Mutating a nanobody against an EthD domain-containing protein from Sporocadaceae

Target sequence: MAPVILNVAYPSGSDFNVEYYTSKHIPLAVEGWKAITSGLKDWKLYTPLGDNSPYAAVLEVTFESMEALVSVQTKAPAELQTKLKEDLVNYSTKPPSMWVSELKASL

Starting nanobody sequence: QVQLVESGGGLVQAEGSLRLSCLVSGDTFPFSVMGWYRQAPGKQREFVARIDYKGDTEYADSVRGRFTISKDNSKKTLYLQMGSLQPEDTAVYYCRLDFFWDYWGQGTQVTVSS

Predicted structure:
Amino acid sequence: MAPVILNVAYPSGSDFNVEYYTSKHIPLAVEGWKAITSGLKDWKLYTPLGDNSPYAAVLEVTFESMEALVSVQTKAPAELQTKLKEDLVNYSTKPPSMWVSELKASL
Amino acid sequence: QVQLVESGGGLVQAEGSLRLSCLVSGDTFPFSVMGWYRQAPGKQREFVARIDYKGDTEYADSVRGRFTISKDNSKKTLYLQMGSLQPEDTAVYYCRLDFFWDYWGQGTQVTVSS
């Protein structure tokens, strides 16, 4: 199974709080998800350098396989997932778009 | 953002059939766990059927053999084919999509008359 990336992108104009997201929100998610699977490998957060981006921030979470990603979906405690969803108000005025990508080529 | 719109509910006589549809907006549909839940008046919402991203299905015992869940990834549509309907199947039926966050439709009423 090939590695997959969960993409989480917040639209421009969301008043996105990078410090809160990286210091509070991401650690809450990653700690909880790593308790479920060893297949969460990496995360990277990107913000735009220019003014015309459609996104204020884009998170890439790398899982070793689609099965690892799905195990988080199916086994995460409902309390954790609710807490993550409710935390949105602390770092963004707009909800994210999400999609899954597969690595096809790299340097 | 993800939105779910159910359709296909209505009034049907016992032993009849209905097909519910749930149109999903958003890009996560092929990777999501999707399902149908129902809530009769005065009762808690209960699980009906579920389909995962591989197409594997699970059914509540009360509907096994009578209901079939399926999906069409190209149309981003979840289906519930309901057969041999009985008055106890009367409920509001809700579509659910689960991809890190859970999303619910507004529901569609199914009424089975005797």
């Amino acid at each position: 199974m090939a590695p997959v990336i969960l993409n989480v992108a917040y639209p421009s104009g969301s008043d996105f709080n990078v410090e809160y997201y990286t210091s509070k929100h991401i650690p809450l998610a990653v700690e909880g998800w790593k308790a479920i699977t060893s297949g969460l490998k990496d995360w990277k957060l990107y913000t735009p350098l220019g003014d015309n981006s459609p996104y204020a921030a884009v998170l890439e979470v790398t899982f070793e396989s689609m099965e690892a990603l799905v195990s988080v979906q199916t086994k995460a405690p409902a309390e954790l997932q609710t807490k993550l969803k409710e935390d949105l108000v602390n770092y963004s005025t707009k909800p994210p778009s999400m999609w899954v990508s597969e690595l096809k080529a790299s340097l | 953002q993800v939105q779910l719109v159910e359709s296909g509910g209505g009034l049907v006589q016992a032993e009849g059939s209905l097909r519910l549809s749930c149109l999903v907006s958003g890009d996560t549909f092929p990777f999501s766990v999707m399902g149908w839940y129902r809530q009769a008046p005065g009762k808690q919402r209960e699980f009906v059927a579920r389909i995962d991203y591989k197409g594997d299905t699970e059914y509540a015992d009360s509907v096994r053999g009578r209901f079939t869940i399926s999906k069409d990834n190209s149309k981003k549509t979840l289906y519930l084919q309901m057969g041999s309907l009985q008055p106890e199947d009367t409920a509001v039926y809700y579509c659910r999509l689960d991809f890190f966050w859970d999303y619910w439709g507004q529901g569609t009423q199914v009424t089975v008359s005797s």

The site combines target strand residues, including Leu6, Met98 and Val100, with helix residues, including Trp33, Met66, Leu69, Gln73 and Lys85. The binder meets it with residues 98 to 102 of its CDR3 loop and with parts of CDR1 and CDR2. Numbering is sequential along each chain and follows no antibody scheme. All structures and outcomes here are computed, not measured.

Each candidate is made from, and compared with, the incumbent, meaning the best design so far.

Candidate 1. Is it true that p.Phe99Thr would leave binding to the target unaffected?

Prediction: No, binding is expected to drop. The binder's Phe99, in CDR3, rests against target Leu6, Leu69, Gln73, Met98 and Val100. With threonine, no reliable bound arrangement emerges, probably because a small polar side chain cannot cover this mostly hydrophobic patch. The starting design remains the incumbent.

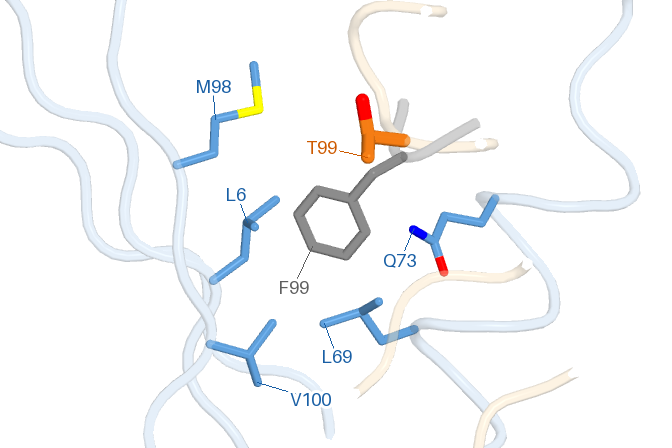
The p.Phe99Thr site, with the old side chain gray, the new one orange, and target Leu6, Leu69, Gln73, Met98 and Val100 blue. Here and below, any dashes link polar atoms that lie close in one sampled model; some don't hold up in repeat predictions, and the text doesn't count them.

Candidate 2. How would p.Trp101His change the binder's engagement with the target?

Prediction: It weakens modelled engagement and is dropped. Trp101 in the binder's CDR3 lies against target Lys85, Pro96 and Met98, whereas the histidine variant cannot be placed with confidence. A smaller, more polar ring may offer these neighbours too little nonpolar surface.

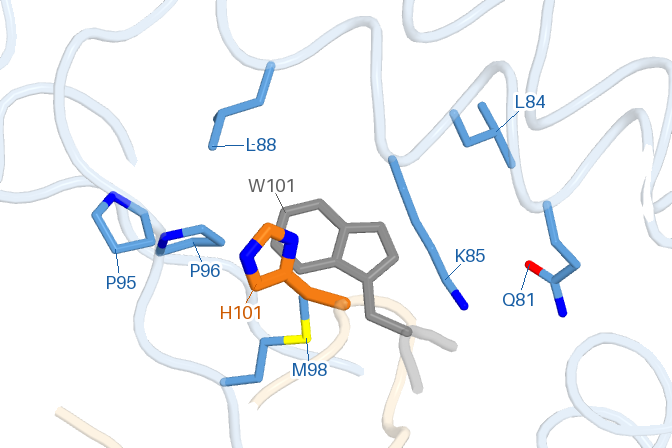
The p.Trp101His site beside target Lys85, Pro96 and Met98.

Candidate 3. Does p.Asp27Met/p.Trp101Glu impair binding to the target?

Prediction: Yes, computed binding is impaired, and the incumbent stays. Binder Asp27, in CDR1, only grazes target Trp99, while Trp101 sits within the interface. Putting a carboxylate beside target Pro96 and Met98 is a plausible cost, but the variant's position is uncertain and neither mutation is tested alone.

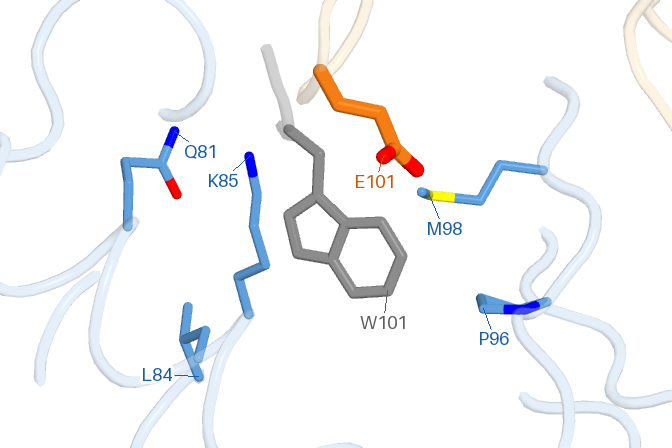
The p.Trp101Glu site with target Lys85, Pro96 and Met98.

Candidate 4. Before p.Phe31Trp goes on the order sheet, does it hurt binding?

Prediction: No, it helps predicted binding, and this candidate becomes the incumbent. In the binder's CDR1, Phe31 touches target Met66 and Val100; the larger Trp31 keeps only Met66. Elsewhere, binder Trp101 reaches target Pro95, and binder Tyr103 gains a hydrogen bond to the backbone of target Pro96. These gains may outweigh two apparent costs: binder Phe100 loses a backbone hydrogen bond to target Gln81, and binder Arg96 approaches the similarly charged target Lys85.

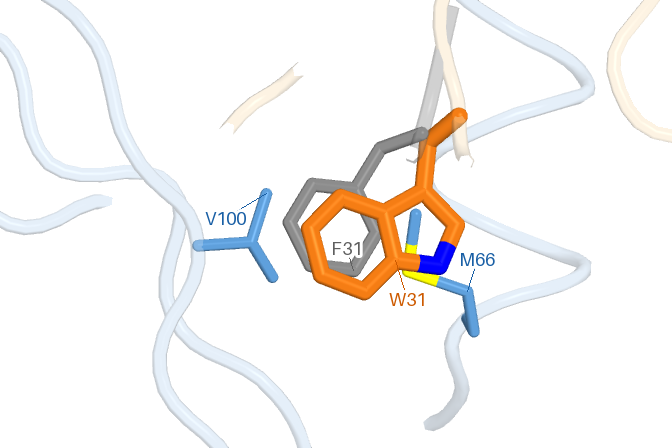
The p.Phe31Trp site with target Met66 and Val100.

Candidate 5. Does p.Ser32Pro/p.Phe99Tyr affect how the binder binds the target?

Prediction: It seems to: modelled binding weakens sharply, so the pair is discarded. Binder Ser32, in CDR1, just brushes target Gln73, and binder Phe99 now contacts target Leu6, Leu69, Gln73 and Val100. The variant yields no dependable complex. Proline could distort CDR1, and tyrosine brings a hydroxyl to a largely nonpolar patch.

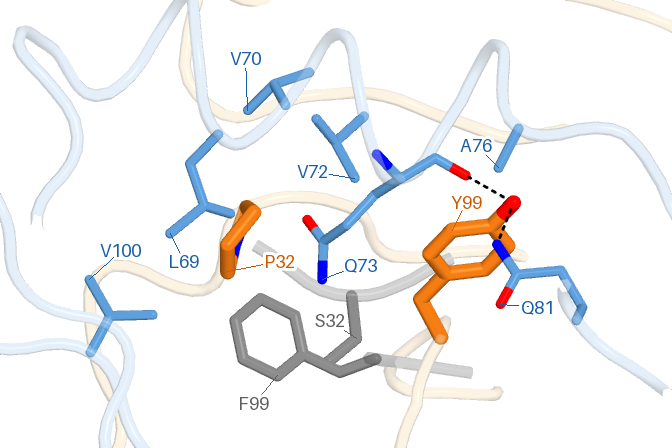
The p.Ser32Pro/p.Phe99Tyr sites near target Leu69, Gln73 and Val100.

Candidate 6. Is p.Phe99Ile/p.Tyr103Lys better, worse or the same as the incumbent for binding?

Prediction: Far worse in the model, and it is set aside. The binder gives up both the Phe99 ring and the CDR3 tyrosine that hydrogen bonds to target Pro96. With no trustworthy placement for the variant, the contacts cannot divide the blame.

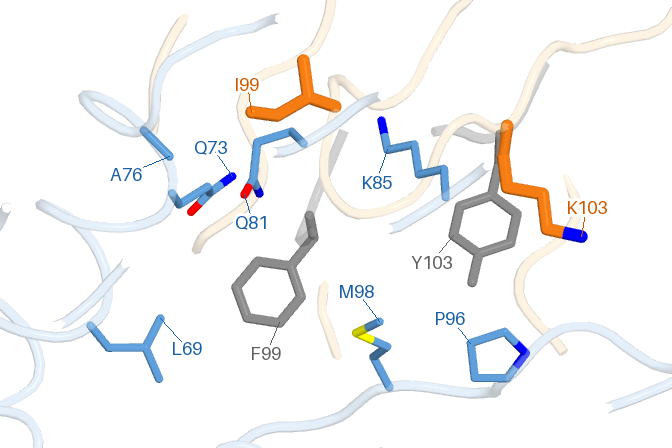
The p.Phe99Ile/p.Tyr103Lys variant laid onto the earlier design's pose, with target Leu69, Gln73, Pro96 and Met98.

Candidate 7. Is it true that p.Ser32Asp/p.Phe99Leu would leave binding unaffected?

Prediction: No, binding is expected to fall steeply, and neither mutation is kept. How this variant would sit is unresolved. Leucine preserves the hydrophobicity of binder position 99 but not its flat shape, which may matter against target Leu6 and Leu69. The new charge near target Gln73 could also contribute.

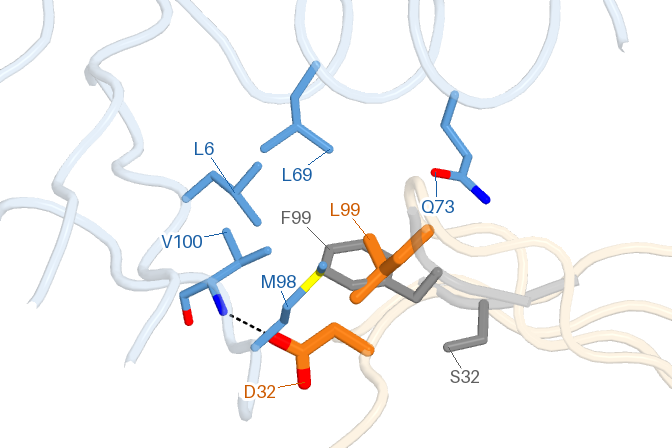
The p.Ser32Asp/p.Phe99Leu sites with target Leu6, Leu69 and Gln73.

Candidate 8. How would p.Phe99Ile alone change engagement with the target?

Prediction: It greatly weakens computed engagement, so the incumbent stands. The packing of binder Phe99 gives way to no well-defined complex. Since isoleucine is also hydrophobic, the patch seems to need the ring's size or shape. This mutation would suffice to explain candidate 6, leaving the effect of binder Lys103 unknown.

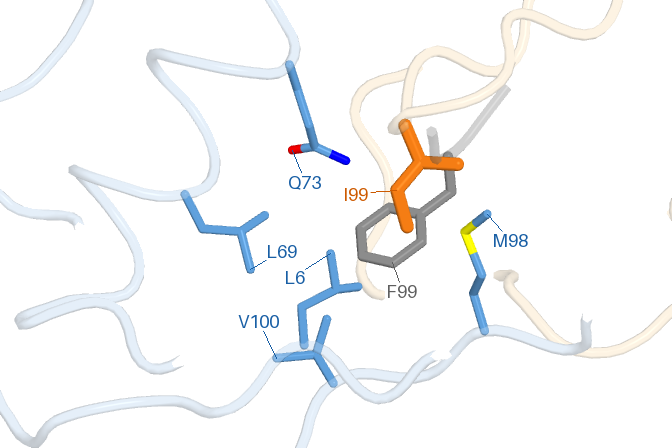
The p.Phe99Ile site among target Leu6, Leu69, Gln73, Met98 and Val100.

Candidate 9. Does p.Ser32Asn/p.Asp98Leu impair binding to the target?

Prediction: Yes, predicted binding is severely impaired, and the pair is dropped. Binder Asp98, in CDR3, makes a backbone hydrogen bond to target Gln73, which binder Ser32 lightly touches. The variant finds no convincing position. A backbone bond need not depend on the side chain, so the old contacts do not readily explain the loss.

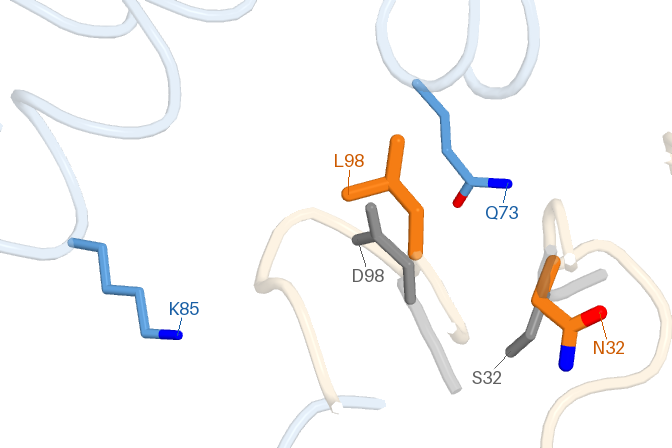
The p.Ser32Asn/p.Asp98Leu sites with target Gln73 and Lys85.

Candidate 10. Before p.Asp98Tyr/p.Phe100His is ordered, does it hurt binding?

Prediction: Yes, modelled binding suffers, and the incumbent stays. Binder Phe100, in CDR3, nestles among target Leu6, Trp33, Leu69, Val72, Gln73 and Met98. Of these, His100 keeps Trp33 and Met98, adding a hydrogen bond to target His25. Binder Tyr98 retains the backbone bond and leans on target Gln73 and Thr74. The binder shifts and picks up contacts elsewhere, but its Trp31 leaves target Met66 and its Phe99 leaves target Leu69. The new contacts apparently do not repay the lost hydrophobic packing.

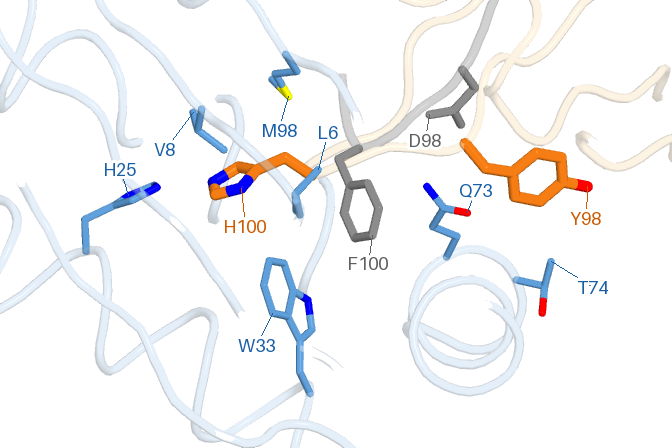
The p.Asp98Tyr/p.Phe100His sites with target His25, Trp33, Gln73, Thr74 and Met98.

Candidate 11. Does p.Trp31Phe/p.Phe99Leu affect binding to the target?

Prediction: It seems to: computed binding weakens greatly, and the candidate is rejected. The binder loses the tryptophan that meets target Met66, and no reliable complex is found. This sequence differs from the starting design only by Leu99, which again suggests that leucine cannot stand in for the ring.

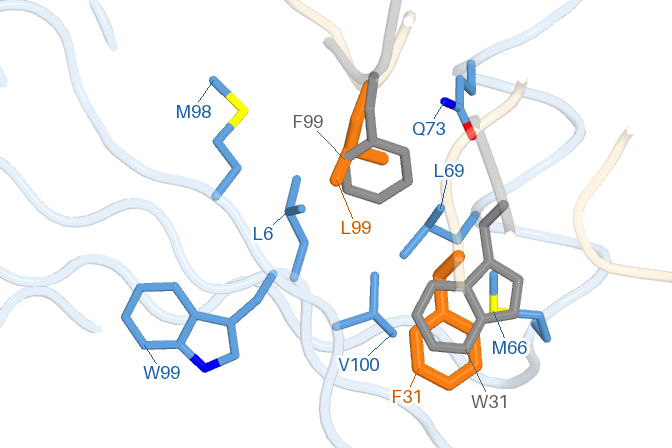
The p.Trp31Phe/p.Phe99Leu sites with target Met66, Leu69 and Val100.

Candidate 12. Is p.Val33Ala/p.Phe99Ile better, worse or the same as the incumbent?

Prediction: Far worse for predicted binding, and it is not kept. Binder Val33, in CDR1, has only marginal contact with target Gln73, and the variant's placement is uncertain. Ile99 alone already causes a large loss, and trimming position 33 does not rescue it.

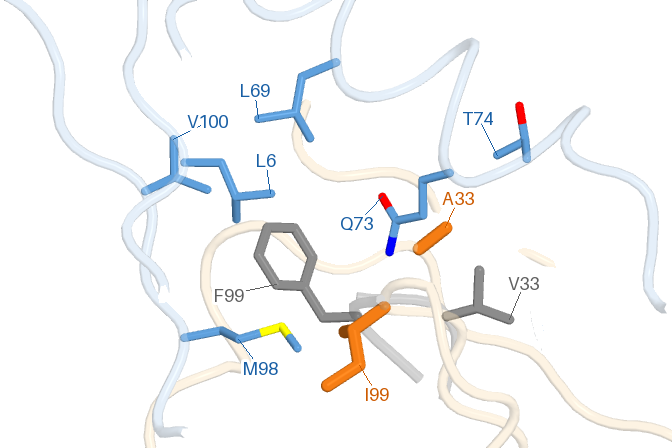
The p.Val33Ala/p.Phe99Ile sites near target Leu69, Gln73 and Thr74.

Candidate 13. Is it true that p.Asp102Tyr would leave binding unaffected?

Prediction: No, binding is expected to drop, so aspartate stays. In the incumbent's CDR3, Asp102 forms a salt bridge with target Lys85. Tyrosine still lies against that lysine but cannot balance its charge, which probably accounts for the loss.

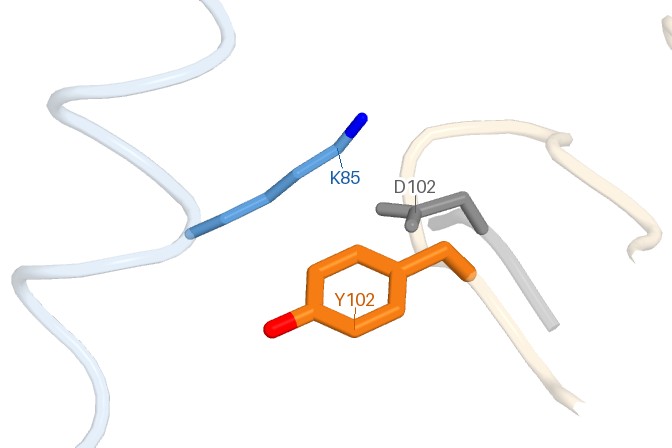
The p.Asp102Tyr site beside target Lys85.

Candidate 14. How would p.Phe99Tyr alone change engagement with the target?

Prediction: It weakens modelled engagement drastically and is discarded. Adding just a hydroxyl to binder Phe99 leaves no credible bound arrangement. That group may be too bulky or too polar for the space by target Leu6, Leu69 and Val100. Candidate 5 can therefore be explained without its proline.

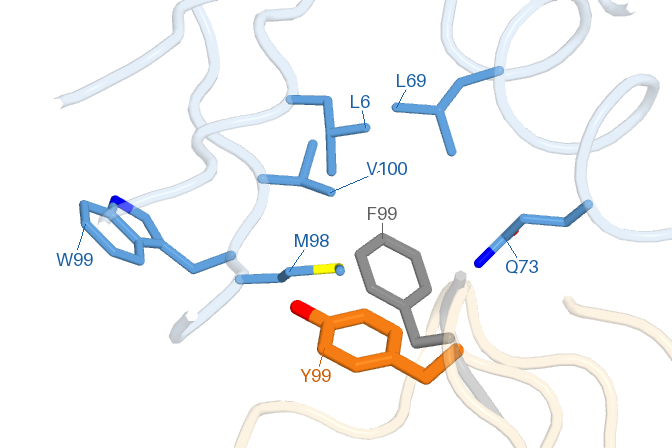
The p.Phe99Tyr site among target Leu6, Leu69, Gln73 and Val100.

Candidate 15. Does p.Phe100Leu/p.Trp101Phe impair binding to the target?

Prediction: No, it improves predicted binding and becomes the incumbent. Binder Leu100 keeps target Leu6, Gln73 and Met98, releases Trp33, Leu69 and Val72, and adds a backbone hydrogen bond to Gln73. Where binder Trp101 meets target Lys85, Leu88, Pro95 and Pro96, Phe101 meets Val8, Pro96 and Met98. Smaller nonpolar side chains may seat the loop better against the strands, though neither mutation is isolated. The gain comes despite binder Tyr53 losing target Val70, and binder Phe99 losing target Leu6 and Leu69.

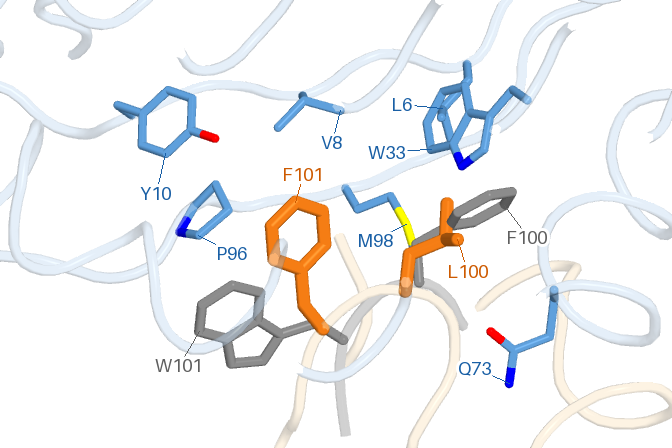
The p.Phe100Leu/p.Trp101Phe sites with target Leu6, Val8, Gln73, Pro96 and Met98.

Candidate 16. Before p.Met34Leu/p.Tyr103Phe goes on the order sheet, does it hurt binding?

Prediction: No, it helps computed binding greatly, and both mutations are kept. Binder Phe103 gives up tyrosine's hydrogen bond to target Pro96 but stays against Met98. Binder position 34, in CDR1, makes no consistent target contact before or after. Binder Phe99 regains target Leu69, while binder Leu100 loses target Met98. The contacts do not explain so large a gain; subtle repacking is possible, and neither mutation can claim sole credit.

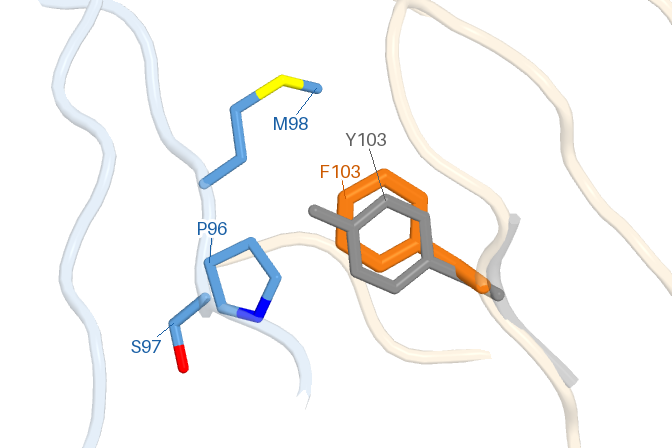
The p.Tyr103Phe site with target Pro96, Ser97 and Met98.

The best design overall is candidate 16, predicted to bind far better than the start and modelled with a confident interface. It carries p.Phe31Trp/p.Met34Leu/p.Phe100Leu/p.Trp101Phe/p.Tyr103Phe.

Final sequence: QVQLVESGGGLVQAEGSLRLSCLVSGDTFPWSVLGWYRQAPGKQREFVARIDYKGDTEYADSVRGRFTISKDNSKKTLYLQMGSLQPEDTAVYYCRLDFLFDFWGQGTQVTVSS

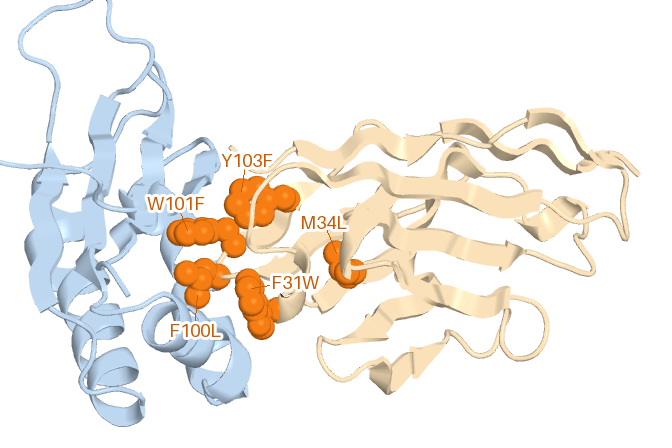
The whole final complex, with the target pale blue, the binder pale orange and side chains that differ from the start as orange spheres.

The predictions favor a binder with a hydrophobic CDR3 stretch flanked by aspartates. Binder position 99 wants phenylalanine, which in the final complex meets target Leu69, Gln73 and Met98. Binder Leu100 and Phe101 are favored as a pair, the first against target Leu6, Trp33, Val72 and Gln73, the second against Val8 and Pro96. On either side, binder Asp98 and Asp102 form salt bridges with target Lys85, while backbone hydrogen bonds from positions 98 and 100 hold target Gln73. Around this core, the predictions favor binder Trp31 against target Met66 and Val70, and binder Phe103, introduced together with Leu34, against target Met98.

They argue most strongly against replacing binder Phe99, even with tyrosine or an aliphatic residue. They also disfavor histidine at 101 and trading the charge at 102 for tyrosine. With less certainty, because the evidence comes from paired mutations, they disfavor histidine at 100, glutamate at 101 and replacing Asp98.